# Swapping side chains on a minibinder for EutP

The target is the bacterial ethanolamine utilization protein EutP.

Target sequence: MKIMLVGKTGSGKTTLTQILNNQKVEYKKTQMVDYIGKIIDTPGEYLENKVYYKALNVVSIDADIIILIQSATDEENLYPPNFASMFLGKKVLGAITKIDLEENCKDAEKILENAGVEKIFPMDLKSLKGVECLKTFLR

Starting binder: GDDDDELYDRIADKVERLLDENGEDIEDPIASALREIVGMIAANRSNNERILRRVFNRLKRILRRYRYRKGYRRVYRKIERYMRRAEEEFRQ

Structure prediction before any mutation:
Amino acid sequence: MKIMLVGKTGSGKTTLTQILNNQKVEYKKTQMVDYIGKIIDTPGEYLENKVYYKALNVVSIDADIIILIQSATDEENLYPPNFASMFLGKKVLGAITKIDLEENCKDAEKILENAGVEKIFPMDLKSLKGVECLKTFLR
Amino acid sequence: GDDDDELYDRIADKVERLLDENGEDIEDPIASALREIVGMIAANRSNNERILRRVFNRLKRILRRYRYRKGYRRVYRKIERYMRRAEEEFRQ
């Protein structure tokens, strides 16, 4: 089982990758993709977002599961509506990180719901709170 | 163009450094580089399909010099899968 993580720089992608790769779980590889942060950070990139989505489709071919990461502390909308549908035939999940720093996750939850993820996993990567629920679901 | 030639040279140099620096299995470091290269070329505003095809063919030629390295066949197969998917995505 290969997992592709998608998210903005500083959203916890690297930390979650390390946690998933260092745990005794039945998936072979976790990989990280940082294209979405660049697409969303600049208004001019909106006109080019179709090209970036094609690149994501190319690099996602080996992944069985996509996880979209949104930090609870980040008010920026990283993912357009129905973003998950671009990953045809793949399971797309959401992760809300940094829940220890922001008790209200409603904005991050709405962003991931509008993106069309199948299920959302709030978590604190420092304490590992919530990570076990994700690992159980990935089995 | 001149910009394309510089891009090819930078990509070749990066991949050769990764192949020289990693003595064990080459699959993961080269796969990570492939994903970065796809994103970089996709941000290019013209001829993305042509550039991707030429880059992937150049990478296959470079990798042939390392064909006895662990992970070679898996990386080579990944490049071919990326080429095929890119043809589907960028054909328009």

All structures and binding effects here come from computed models of the complex, not from measurements.

## Step 1

What happens when the binder takes Arg35Phe in helix 2 and Tyr82Ile in helix 4?

Result: Predicted affinity falls. Both original residues rest on target Val59, and Tyr82 also covers target Val58 and Ile61. The variant cannot be placed reliably, so contacts offer no explanation. The starting binder remains the parent sequence.

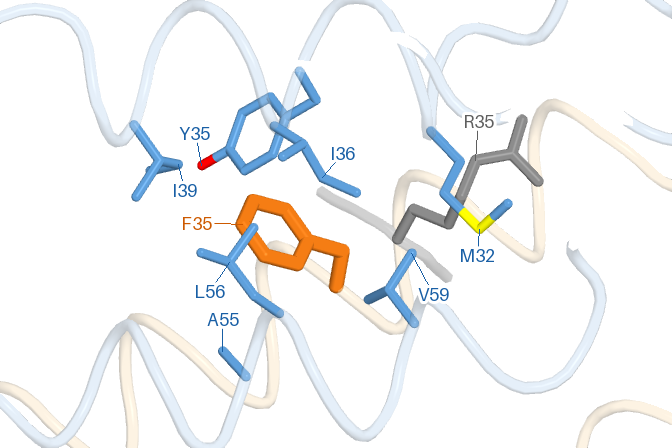
Arg35Phe, with the old side chain gray, the new one orange, and target residues including Ala55, Leu56 and Val59 blue. Only one of the repeated predictions is pictured each time, with dashes for its possible hydrogen bonds; the text goes by what most predictions agree on, which may be fewer bonds.

## Step 2

How does the binder fare with Tyr82Trp and Glu89Ala, both in helix 4?

Result: The pair is predicted to impair binding and is dropped. Glu89 lies against target Lys54, Asn57 and Val58. Alanine may cover too little there, or tryptophan may crowd position 82, but no dependable pose emerges to decide.

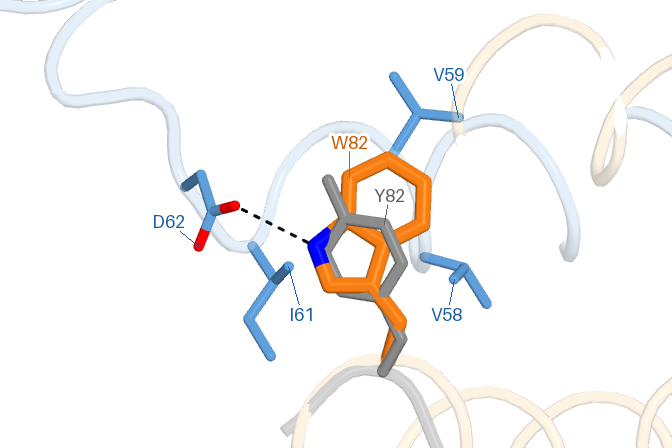
Tyr82Trp beside target Val58, Val59, Ile61 and Asp62.

## Step 3

What follows from Asp4Met in helix 1 together with Glu89Val?

Result: Predicted affinity rises, and both swaps enter the parent sequence. Position 4 has no lasting target contact either way. Val89 loses glutamate's backbone hydrogen bond to target Lys54 but still meets Lys54, Asn57 and Val58, where a nonpolar side chain plausibly fits better. Binder Arg35 also gains a salt bridge to target Asp62.

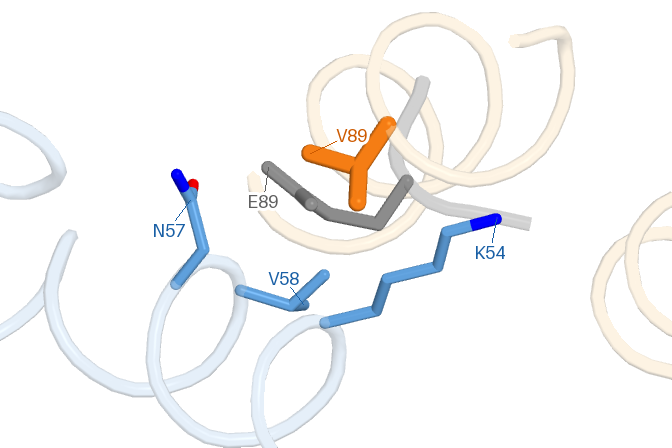
Glu89Val with target Lys54, Asn57 and Val58.

## Step 4

What do Arg35Ile and, in helix 4, Arg81Lys do?

Result: They are predicted to stabilize the complex greatly, and both are kept. Ile35 gives up arginine's contact with target Ile40 and its salt bridge to Asp62. It stays on target Val59 and adds packing and a backbone hydrogen bond with Tyr46. Elsewhere, binder Val38 leaves target Val59, and binder Tyr82 loses a hydrogen bond to target Asp62. Position 81 touches target Ile61 as before, so the fit at Tyr46 is the likelier cause, though it is not isolated.

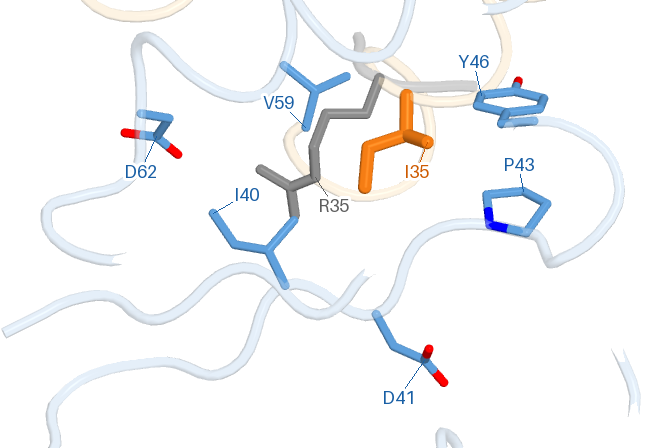
Arg35Ile among target Ile40, Pro43, Tyr46, Val59 and Asp62.

## Step 5

What if the same positions take Ile35Asp and Lys81Leu?

Result: Predicted affinity falls sharply, so the parent sequence stands. Asp35 keeps target Val59 but loses Tyr46, and Leu81 only grazes target Ile61 and Asp62. Charges near target Lys2 look better, as binder Glu27 pairs with it and binder Lys78 is no longer close. Putting a carboxylate on a nonpolar patch probably outweighs this.

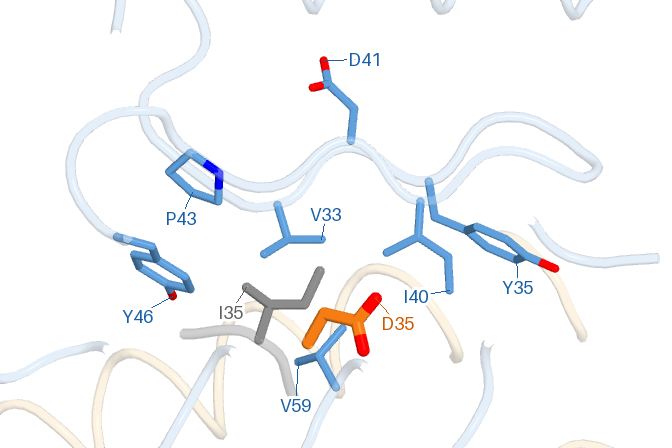
Ile35Asp near target Pro43, Tyr46 and Val59.

## Step 6

What is the effect of Val38Ala in helix 2 with Lys70Pro in a loop?

Result: The predicted effect is strongly negative, and neither swap stays. Binder Val38 sits on target Ala55 and Val58, while Lys70 has no steady partner. Alanine could leave a gap, or proline could distort the loop. Without a reliable pose, both remain guesses.

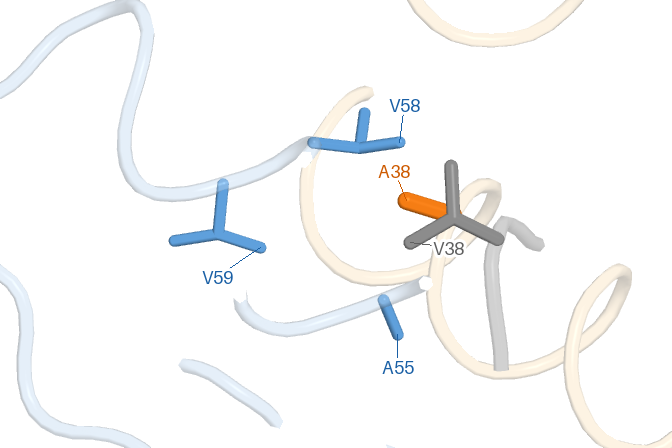
Val38Ala facing target Ala55, Val58 and Val59.

## Step 7

How do Ala31Gln in helix 2 and Arg85Ala in helix 4 affect binding?

Result: They are predicted to improve it and are carried forward. Gln31 newly brushes target Ile40 and Asp62. Ala85 keeps target Ile61 but loses arginine's contact with Val58 and hydrogen bond to Asn57. Binder Lys81 gains a hydrogen bond to the backbone of target Ile61, perhaps because a smaller neighbor lets the helix settle, although either swap could be responsible.

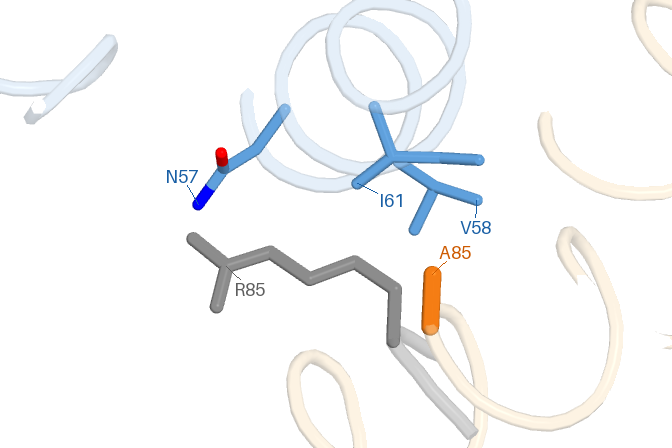
Arg85Ala alongside target Asn57, Val58 and Ile61.

## Step 8

What comes of Glu36Ala in helix 2 and Phe90Ser in helix 4?

Result: The pair is predicted to destabilize the complex severely and is discarded. Glu36 only skims target Tyr46, whereas Phe90 lies on target Lys54 and Val58. Losing the aromatic ring seems the greater cost, but the variant's placement is too uncertain to show it.

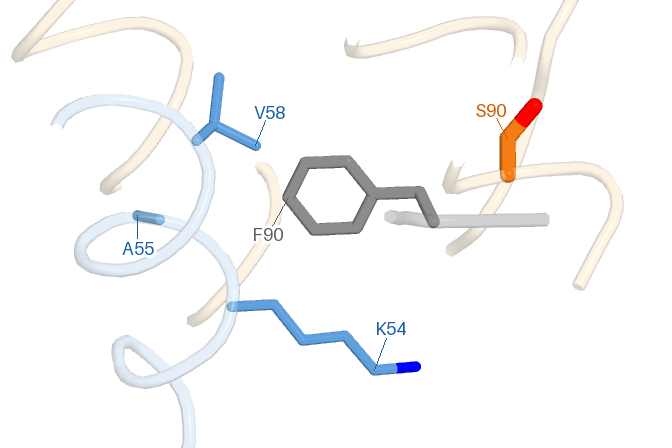
Phe90Ser, overlaid on the parent's pose, with target Lys54, Ala55 and Val58.

## Step 9

What happens with Asp28Met and Ala42Ser, both in helix 2?

Result: Predicted affinity falls, leaving the parent sequence unchanged. Met28 forfeits aspartate's salt bridge to target Lys38. Ser42 trades contact with target Tyr52 for Ala55 and a hydrogen bond to the Val51 backbone, while binder Lys78 stops packing against target Asp62. The new contacts apparently do not repay these losses.

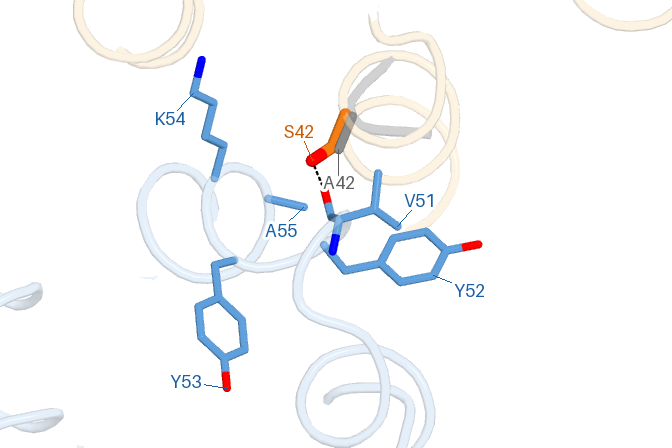
Ala42Ser near target Val51, Tyr52 and Ala55.

## Step 10

How does the complex respond to Val38Leu and Lys81Trp?

Result: The swaps are predicted to impair binding badly and are set aside. Leucine may be too long for the space over target Ala55 and Val58, and tryptophan may not reproduce lysine's hydrogen bond to target Ile61. There is no trustworthy pose to test either idea.

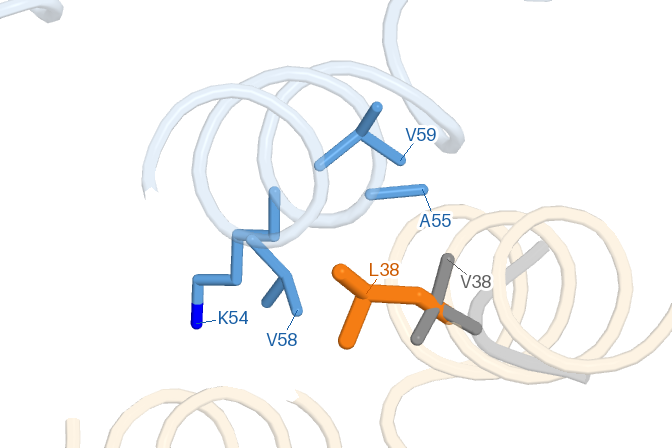
Val38Leu, superimposed on the parent's pose, with target Lys54, Ala55, Val58 and Val59.

## Step 11

What about Gly39Phe in helix 2 with Ala85Val?

Result: Predicted affinity falls steeply, and neither is kept. Where glycine made only glancing contact, Phe39 presses on target Tyr52, Ala55, Leu56 and Val59. Val85 adds target Val58, and binder Val38 regains target Val59. However, binder Asp28 loses its salt bridge, and binder Ile35 loses target Pro43 and the hydrogen bond to Tyr46. The added bulk seems to displace more valuable contacts.

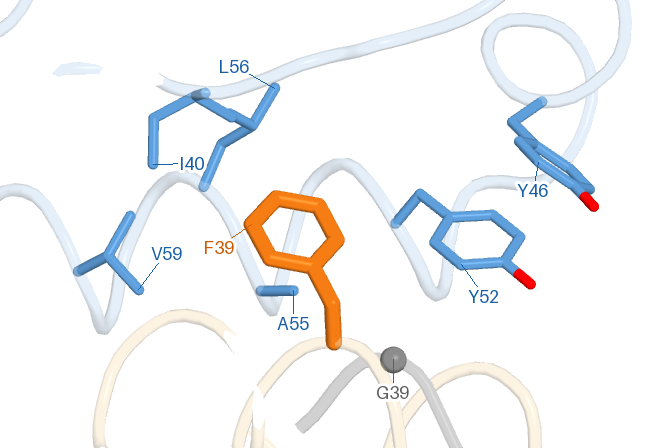
Gly39Phe among target Tyr46, Tyr52, Ala55, Leu56 and Val59.

## Step 12

What do Ala43Met in helix 2 and Tyr82Met bring?

Result: The predicted effect is large and negative, so the parent sequence stays. Binder Ala43 touches target Tyr52, and binder Tyr82 spans target Val59 and Asp62. Flexible methionine may crowd the first site or replace the ring poorly, but the variant has no convincing pose to inspect.

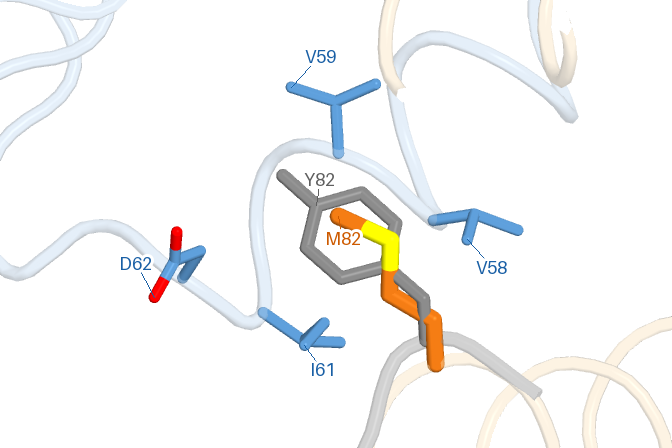
Tyr82Met, placed on the parent's pose, with target Val58, Val59, Ile61 and Asp62.

## Step 13

How does Lys81Leu fare when paired with Val89Tyr?

Result: Predicted affinity is about unchanged, and the swaps are not adopted. Leu81 still touches target Ile61, without the hydrogen bond. Tyr89 exchanges target Lys54 for Ile61, and binder Tyr82 and Ala85 pick up target Val58. Extra packing may offset the lost bond, which also hints that Asp35 was the main problem in step 5.

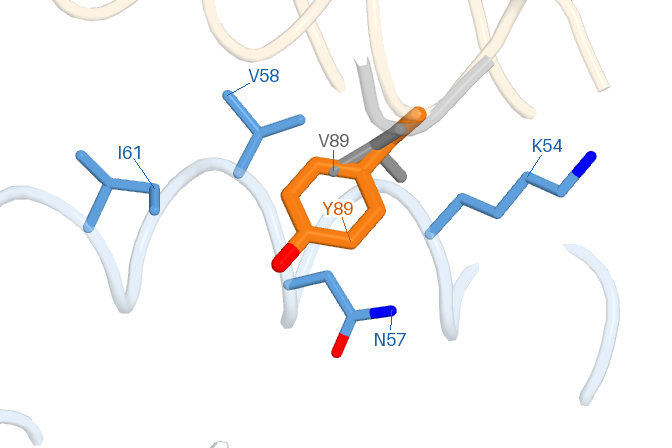
Val89Tyr beside target Lys54, Asn57, Val58 and Ile61.

## Step 14

What follows from Gln31Phe and, in helix 4, Ala86Gln?

Result: They are predicted to destabilize the complex greatly and are dropped. Ala86 sits against target Val58, possibly leaving no room for glutamine, while phenylalanine may be ill suited beside target Asp62. The variant's pose is uncertain, so the cause stays open.

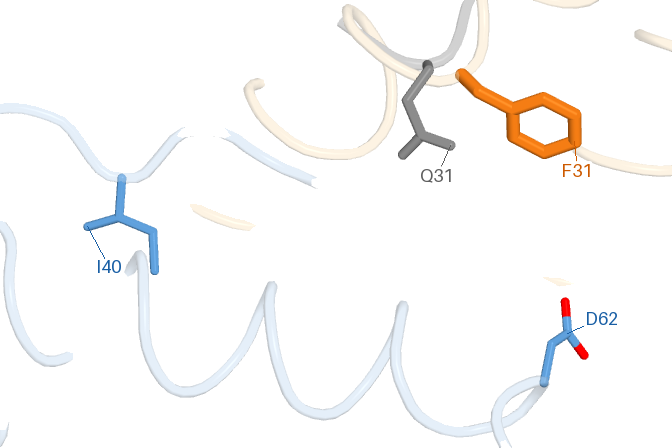
Gln31Phe with target Ile40 and Asp62.

## Step 15

What if helix 2 takes Asp28Thr and Glu36Ser?

Result: The predicted effect is roughly neutral, and the parent sequence is retained. Thr28 replaces the salt bridge to target Lys38 with a hydrogen bond, and Ser36 skims target Tyr46 as glutamate did. An uncharged polar partner for that lysine appears sufficient.

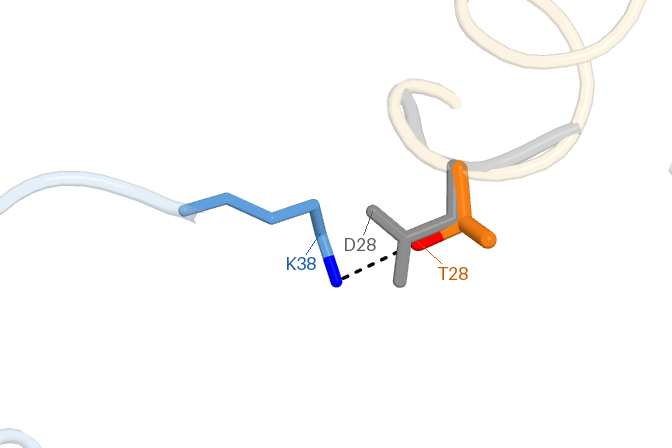
Asp28Thr next to target Lys38.

## Step 16

What is the outcome of Glu36Arg with Ala85Gly?

Result: The pair is predicted to impair binding and is not kept. Arg36 only brushes target Pro43 and Tyr46, and Gly85 loosens contact with target Ile61. Binder Gln31 and Gly39 gain hydrogen bonds, but binder Ala42 and Ala43 leave target Tyr52, and binder Lys78 loses packing against target Asp62. The lost packing may dominate, and glycine may also weaken helix 4.

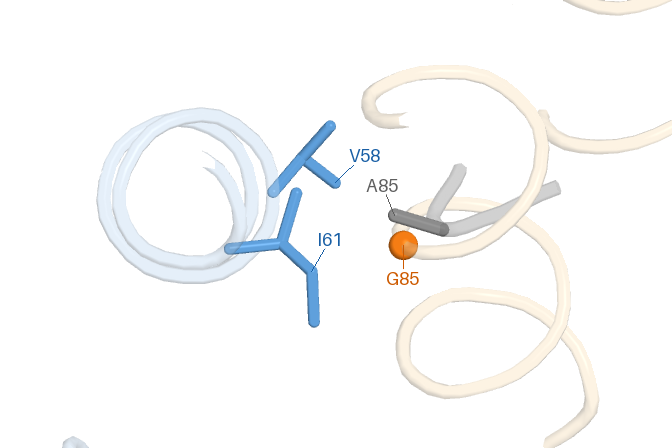
Ala85Gly facing target Val58 and Ile61.

## What EutP wants from a binder

The best design comes from step 7 and is predicted to bind far better than the start. It carries Asp4Met, Ala31Gln, Arg35Ile, Arg81Lys, Arg85Ala and Glu89Val.

Final binder: GDDMDELYDRIADKVERLLDENGEDIEDPIQSALIEIVGMIAANRSNNERILRRVFNRLKRILRRYRYRKGYRRVYRKIEKYMRAAEEVFRQ

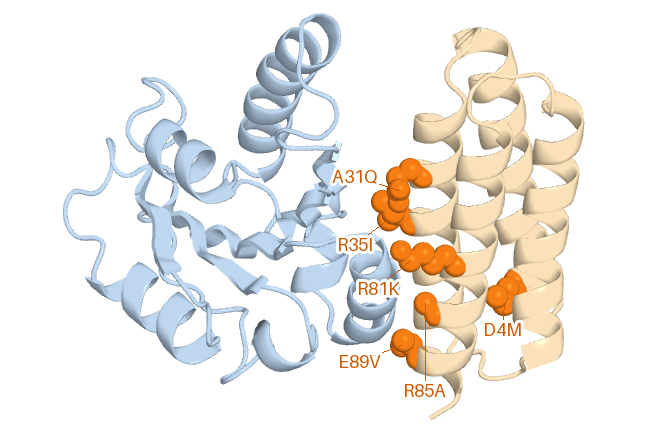
The final complex, with the target pale blue, the binder pale orange and side chains that differ from the start as orange spheres.

Because the swaps come in pairs, preferences at single positions are inferences. In binder helix 2, the predictions favor compact nonpolar residues: isoleucine at 35 against target Pro43, Tyr46 and Val59, valine at 38 over target Ala55 and Val58, and alanines at 42 and 43 against target Tyr52. Position 28 suits a polar partner for target Lys38.

In binder helix 4, they favor keeping Tyr82 on target Val59 and Phe90 on target Lys54 and Val58, with alanines at 85 and 86 and an uncharged packing residue such as valine at 89. Binder Lys78 and Lys81 supply polar links to target Asp62 and the Ile61 backbone.

The predictions disfavor designs with charge at binder position 35, a resized side chain at 38, bulk at 39, 43 or 86, or a replacement for Tyr82 or Phe90. They also suggest that added contacts help little when they displace the packing already in place.